Client: How does a binder grip a surface that mixes hydrophobic side chains, exposed backbone and charged loops? My target is a gamma-glutamylcyclotransferase family protein from Pseudomonadota.

Target sequence: MHKVFVFGTLKEGFPNFKTNKGIRYRGDFKTKERYPLYLVGERFSPWLVLQSGEGYPVKGQVFEVSDNVLAEMDALERITAVDGYRKVSVPVICLESGDEINVLAYGKPPEMLQSVEVMQELAGEYGLEHAALYRSRSAT

Starting 83-residue minibinder: MTVRIVAYDKKTKELSYEDYEVEDGLSYDELRDVIEEYAEENGVTYDIRLMDEATLDIYAYEIDEYGNTTFEKVGGDYDDDDN

The two are predicted to dock like this:
Amino acid sequence: MHKVFVFGTLKEGFPNFKTNKGIRYRGDFKTKERYPLYLVGERFSPWLVLQSGEGYPVKGQVFEVSDNVLAEMDALERITAVDGYRKVSVPVICLESGDEINVLAYGKPPEMLQSVEVMQELAGEYGLEHAALYRSRSAT
Amino acid sequence: MTVRIVAYDKKTKELSYEDYEVEDGLSYDELRDVIEEYAEENGVTYDIRLMDEATLDIYAYEIDEYGNTTFEKVGGDYDDDDN
Repeated sequence: MHKVFVFGTLKEGFPNFKTNKGIRYRGDFKTKERYPLYLVGERFSPWLVLQSGEGYPVKGQVFEVSDNVLAEMDALERITAVDGYRKVSVPVICLESGDEINVLAYGKPPEMLQSVEVMQELAGEYGLEHAALYRSRSAT
Repeated sequence: MTVRIVAYDKKTKELSYEDYEVEDGLSYDELRDVIEEYAEENGVTYDIRLMDEATLDIYAYEIDEYGNTTFEKVGGDYDDDDN
């Protein structure tokens, strides 16, 4: 089983959770390091930008996934594509216990910001007011 | 039930929202009436979203430069690369 950190639409209580095949691991987490978190483009896609030390600690949730589920997520996030996400290991801290673990996250390298419109900078948390702006590709 | 109406102004990059209690089981046309009333009362002429907080379905209400309006579901179903 792998631990995957989600911070956006895949979170429990958020629009894409019903497609999340993971089992929730403990309560709530935050990244140990600061990362920029943006809403990007006309779909208002949430981007964790892989430039640690900038932005805020990012709040999210951790899910345990099988090898097969992780492979499906890698394909969905298009980790081998030039414009896709990058799968990285990041330290996160359990908000309830203070325990630190290393987990997988899908983020965007900072150079990808050059070709997109940043609609909003978030203070480390993706809320329902941000999710309401999200536009899925299948709706277009 | 609760619906969240969210407005985003692309020129100012300002986000605002309000929560409303509405009757359960509103139809598509009744949800359109809710967001249209919001737009009229607040003088909003840009893109507005309504989220059904029970289903997490997301609807977009748009008014073009000619005054034509659209209301369509734009989220709540998954097949995207965003996490």

Consultant: It must cover nonpolar patches while giving buried polar groups partners to replace water. All structures and binding effects here are computed, not measured.

Client: The first design puts leucine in place of binder Met51, a strand residue against target Leu128, Ala131 and Ala132. Does that make association less stable?

Consultant: No, predicted association becomes more stable, so leucine is carried forward. It retains target Leu128 and Ala132, while binder Arg49 gains a hydrogen bond to the latter's backbone. The shorter side chain may let the surfaces settle closer.

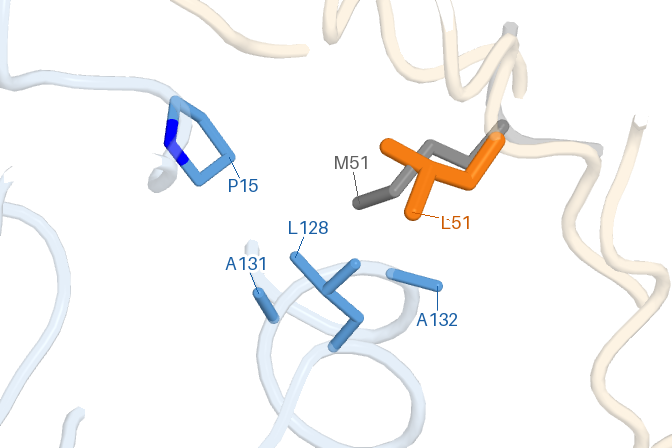
Leucine (orange) in place of Met51 (gray), with target Pro15, Leu128, Ala131 and Ala132 (blue). Only one of the repeated predictions is pictured each time, with dashes for its possible hydrogen bonds; some don't hold up in repeat predictions, and the text doesn't count them.

Client: Next come isoleucine in place of Leu15 and phenylalanine in place of Ser16, on the binder's second strand. Leu15 touches target Gln120, Glu129 and Leu133; Ser16 has no steady partner. Is this worse than the best design so far?

Consultant: No, it is predicted to bind better, and both replacements stay. Ile15 keeps those partners and Phe16 has none, but binder Lys13 gains a backbone hydrogen bond with target Gln120, and binder Ile58 reaches target Tyr134. The sheet may sit differently, though neither replacement can be credited alone.

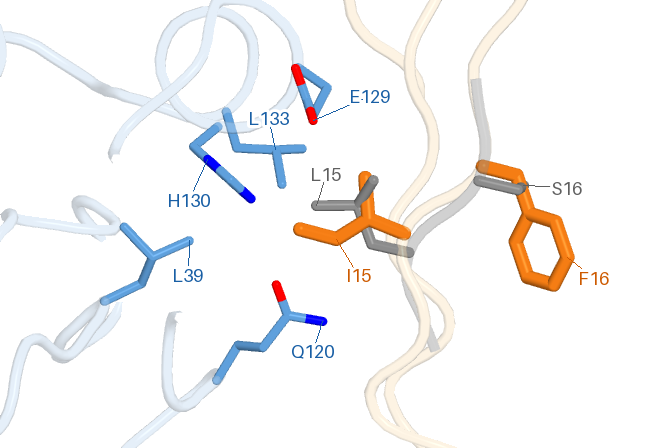
Isoleucine and phenylalanine in place of Leu15 and Ser16, with target Gln120, Glu129 and Leu133.

Client: Binder Lys13 hydrogen-bonds with target Val118 and Gln120, and strand residue Arg49 with the target backbone at Ala132, Leu133 and Tyr134. Claim: threonine in place of Lys13 plus phenylalanine in place of Arg49 improves binding. Agree or disagree?

Consultant: Disagree; predicted binding is far worse. Thr13 keeps only target Gln120, and Phe49 simply rests against target Leu133. Lost hydrogen bonds at either position could explain it.

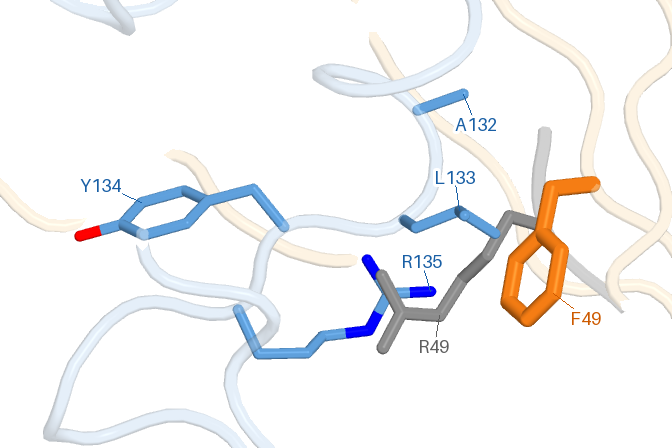
Phenylalanine in place of Arg49, with target Ala132 through Arg135.

Client: Binder Leu56 lies against target Gly13 and Phe14, while binder Gly76 grazes target Pro15 and Asn16. Do alanine in place of Leu56 and asparagine in place of Gly76 destabilize association?

Consultant: Yes, the modelled association is far less stable. Asn76 hydrogen-bonds to target Lys18, but Ala56 has no lasting contact. The new bond perhaps cannot repay the lost hydrophobic packing.

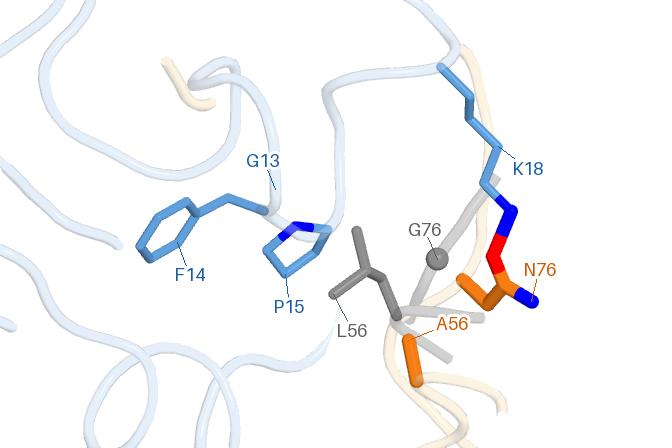
Alanine and asparagine in place of Leu56 and Gly76, with target Gly13, Phe14, Pro15 and Lys18.

Client: Take glutamate in place of the backbone-binding Arg49, with asparagine in place of Asp77, which forms a salt bridge with target Lys18. Is binding worse?

Consultant: Yes, far worse in the prediction, with no reliable binding arrangement to inspect. Plausibly, glutamate cannot donate arginine's hydrogen bonds, and neutral asparagine forfeits the salt bridge.

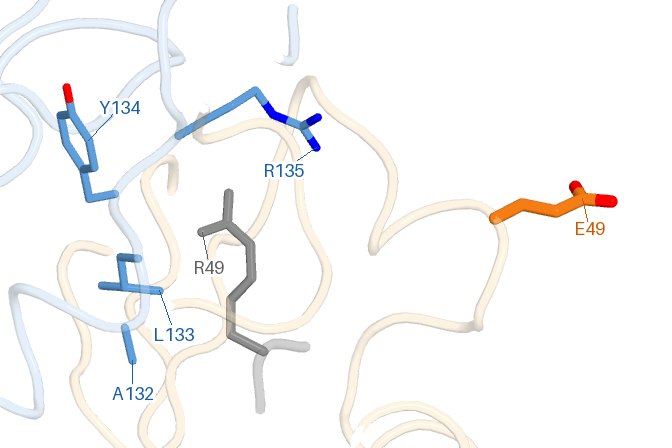
Glutamate in place of Arg49, laid onto the earlier pose, with target Ala132 through Arg135.

Client: Asp80, in the binder's tail, hydrogen-bonds to target Asn16, Tyr134, Ser136 and Arg137. Would you agree that phenylalanine in place of Asp80 binds better?

Consultant: I disagree; it is expected to bind worse. The ring lies against target Thr19 and Leu76 instead, apparently a poor trade for that polar network.

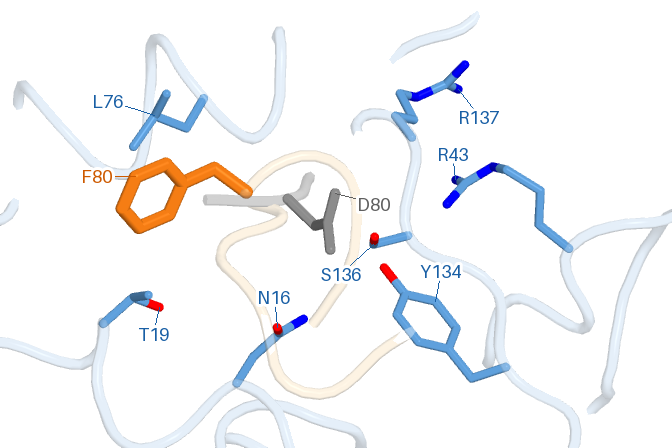
Phenylalanine in place of Asp80, with target Asn16, Thr19, Leu76, Tyr134 and Ser136.

Client: Binder Glu62 pairs with target Arg135, beside the backbone that binder Arg49 holds. Do isoleucine in place of Arg49 and glycine in place of Glu62 make association less stable?

Consultant: Yes, predicted stability falls sharply. Ile49 touches only target Ala132, and Gly62 loses the salt bridge. Either loss could matter, and glycine may also loosen its strand.

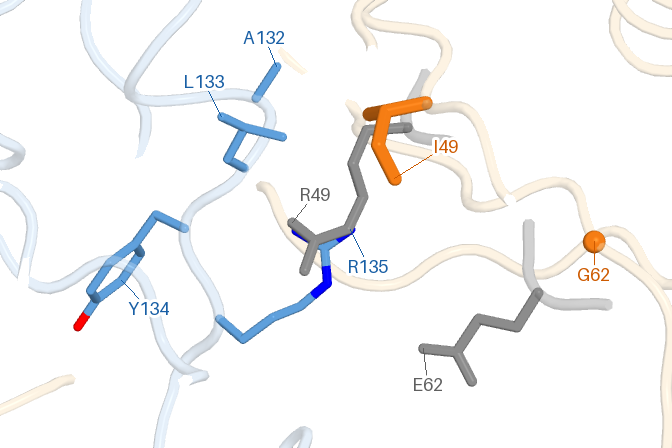
Isoleucine and glycine in place of Arg49 and Glu62, with target Ala132 through Arg135.

Client: Asp57, on the binder's fourth strand, only brushes target Lys18. Is the design with glutamate in place of Asp57 worse?

Consultant: Yes, it is predicted to be far worse, and its placement is uncertain. That faint contact does not explain the result.

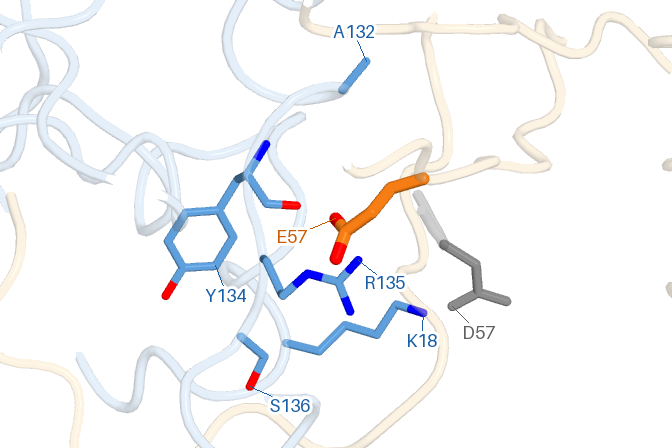
Glutamate in place of Asp57, laid onto the earlier pose, with target Lys18, Tyr134 and Arg135.

Client: Binder Tyr78, in the tail, rests on target Ser136. Claim: serine in place of Tyr78 binds better. Agree?

Consultant: Disagree; computed binding is far worse, and no dependable pose emerges. The ring may help position the tail.

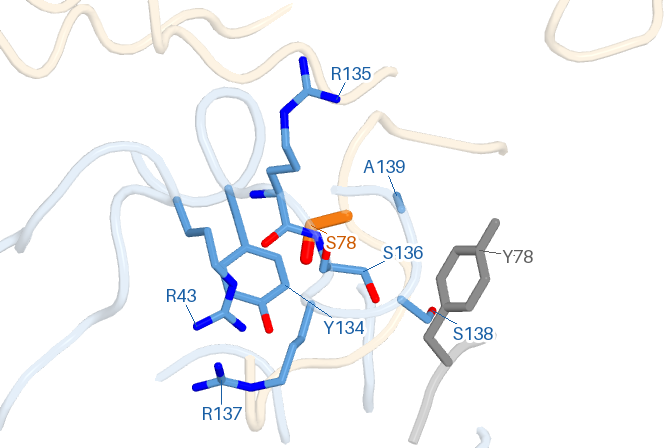
Serine in place of Tyr78, laid onto the earlier pose, with target Arg43 and Tyr134 through Ala139.

Client: Val6, on the binder's first strand, nestles against target Glu129, Ala132 and Leu133. Does lysine in place of Val6 destabilize the complex?

Consultant: Yes, it is predicted to be much less stable, with its geometry unresolved. A long, charged side chain probably fits badly in this largely nonpolar spot.

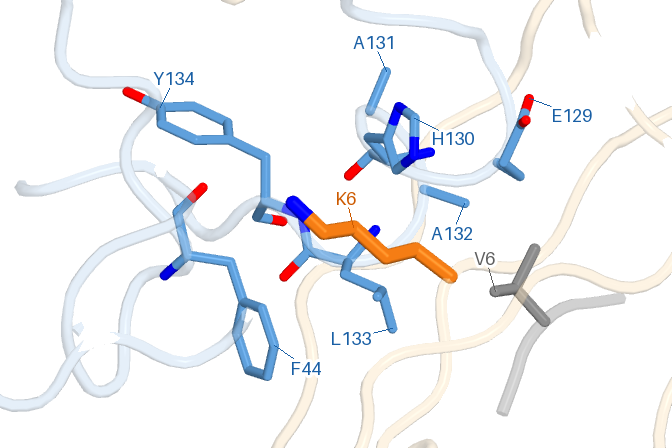
Lysine in place of Val6, laid onto the earlier pose, with target Phe44 and Glu129 through Tyr134.

Client: Consider leucine in place of the backbone-binding Arg49, plus glutamine in place of Glu53, a loop residue against target Leu128. Is that worse?

Consultant: Yes, predicted binding is far weaker. Leu49 touches target Ala132 without hydrogen bonds, and Gln53 hardly reaches target Leu128. This pair alone cannot separate the two effects.

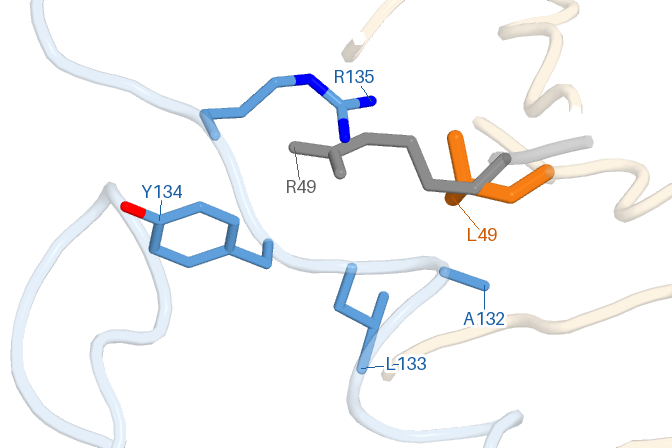
Leucine in place of Arg49, with target Ala132 through Arg135.

Client: Now leucine in place of Arg49 accompanies glutamine in place of Tyr78, the ring on target Ser136. Agree or disagree that binding improves?

Consultant: Disagree; it is modelled as far worse. Gln78 hydrogen-bonds to target Ser136 and Ser138, while Leu49 merely lies against target Ala132 and Leu133. The new bonds seemingly cannot offset the losses.

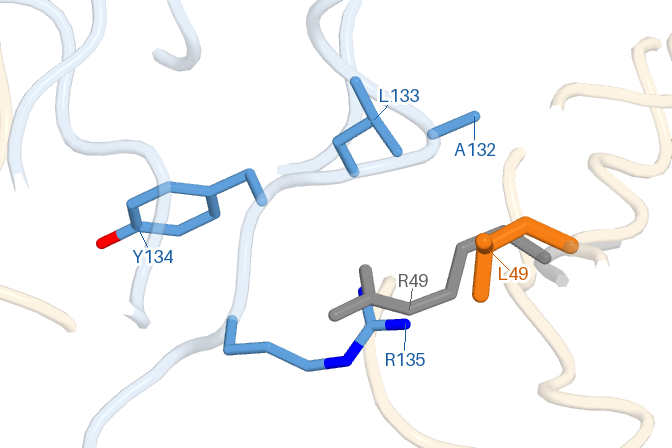
Leucine in place of Arg49, with target Ala132, Leu133, Tyr134 and Arg135.

Client: Binder Asp82 forms a salt bridge with target Arg43 and hydrogen bonds with target Thr9, Ser45, Tyr85 and Tyr134. Does asparagine in place of Asp82 make association less stable?

Consultant: Yes, computed stability drops. Asn82 makes only glancing contacts. Since the two are similar in size, this site probably prefers a charged carboxylate.

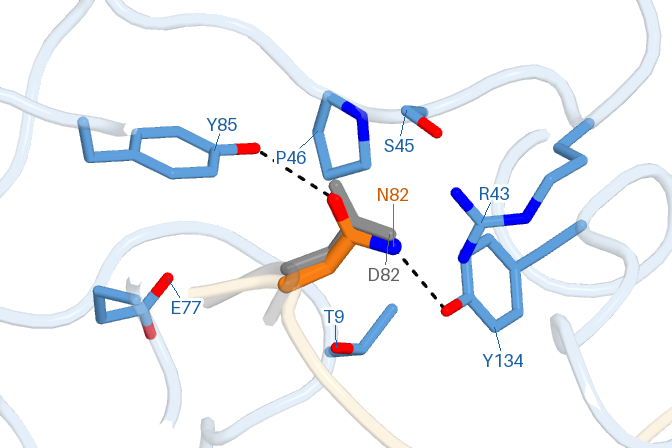
Asparagine in place of Asp82, with target Thr9, Arg43, Ser45, Tyr85 and Tyr134.

Client: Is threonine in place of Glu53, the binder's loop contact with target Leu128, worse?

Consultant: No, predicted binding is equivalent, and Glu53 stays. Thr53 only skims target Leu128, suggesting that this contact contributes little.

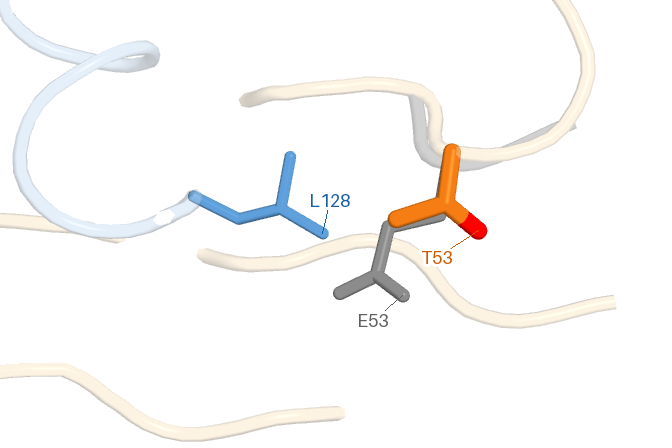
Threonine in place of Glu53, with target Leu128.

Client: Binder Arg49 holds the target backbone from Ala132 to Tyr134. Claim: leucine in place of Arg49, alone, beats the best design so far. Agree?

Consultant: Disagree; predicted binding is far worse. Leucine still touches target Ala132 and Leu133, but the hydrogen bonds vanish, as does binder Glu62's bridge to target Arg135. This isolates position 49, and missing hydrogen-bond donors would fit every replacement there.

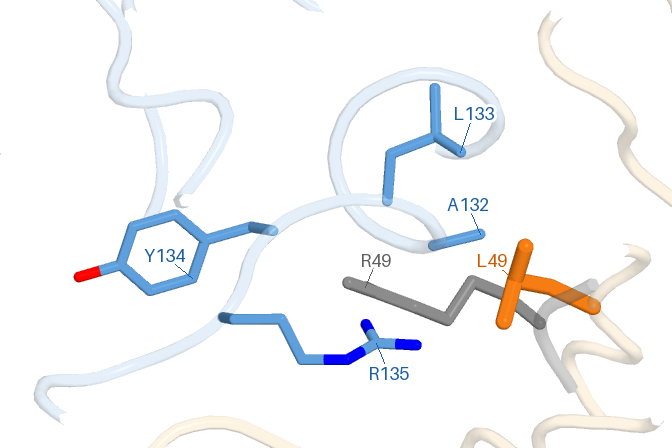
Leucine in place of Arg49, beside target Ala132 through Arg135.

Client: Does leucine in place of Asp80, the partner of target Asn16, Tyr134, Ser136 and Arg137, destabilize association?

Consultant: Yes, modelled association is less stable. Leu80 scarcely meets target Leu76 and Arg137. As with phenylalanine, the likely cost is lost hydrogen bonding.

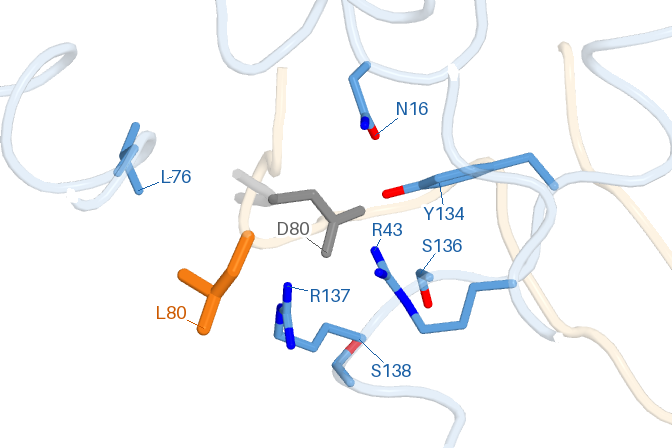
Leucine in place of Asp80, with target Asn16, Leu76, Tyr134, Ser136 and Arg137.

Client: Binder Val6 touches target Glu129, Ala132 and Leu133, and binder Glu62 pairs with target Arg135. Is phenylalanine in place of Val6 with lysine in place of Glu62 worse?

Consultant: Yes, it is predicted to bind worse. Phe6 trades target Leu133 for Leu128, Lys62 sits near the like-charged target Arg135, and binder Arg4 loses its bridge to target Glu129. Crowding, repulsion or both may be responsible.

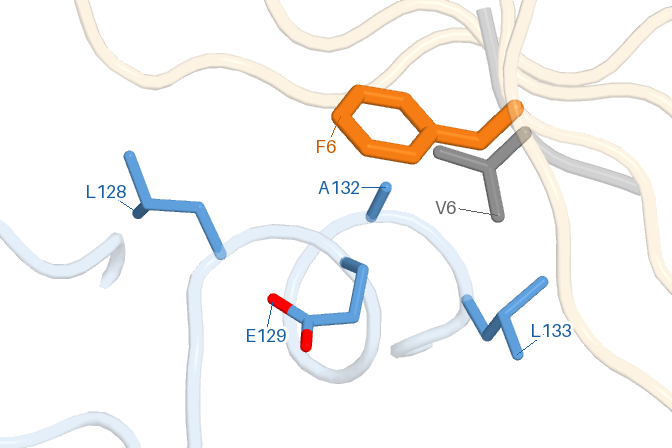
Phenylalanine in place of Val6, with target Leu128, Glu129, Ala132 and Leu133.

Client: Which design is best overall?

Consultant: The one carrying Ile15, Phe16 and Leu51. It is predicted to bind far better than the start, with a confidently modelled interface.

Final sequence: MTVRIVAYDKKTKEIFYEDYEVEDGLSYDELRDVIEEYAEENGVTYDIRLLDEATLDIYAYEIDEYGNTTFEKVGGDYDDDDN

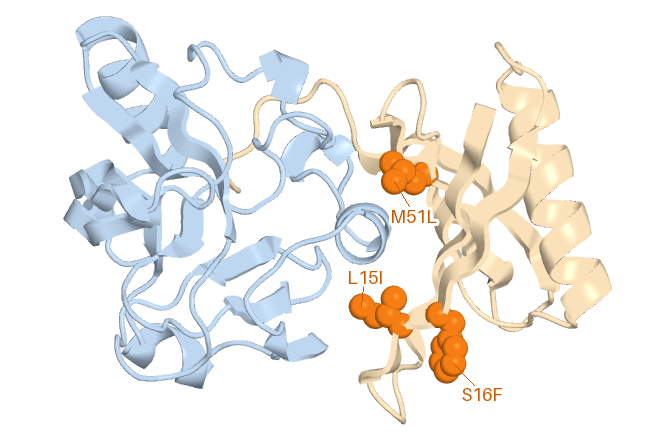
The final complex, with the target pale blue, the binder pale orange and side chains that differ from the start as orange spheres.

Client: So what does this target want?

Consultant: The predictions favor medium-sized aliphatic side chains at binder positions 6, 15 and 51, covering the target helix from Leu128 to Leu133, with binder Arg49 donating hydrogen bonds to the backbone at its end. In the binder's tail, they favor aspartates at 80 and 82 for the polar site around target Tyr134, and tyrosine at 78. Binder Asp57 is preferred for unclear reasons, while support for Leu56, Glu62 and Asp77 comes only from paired replacements. Position 53 tolerates threonine. The predictions argue against nonpolar side chains at 49 or 80, lysine at 6, serine at 78 and a neutral amide at 82.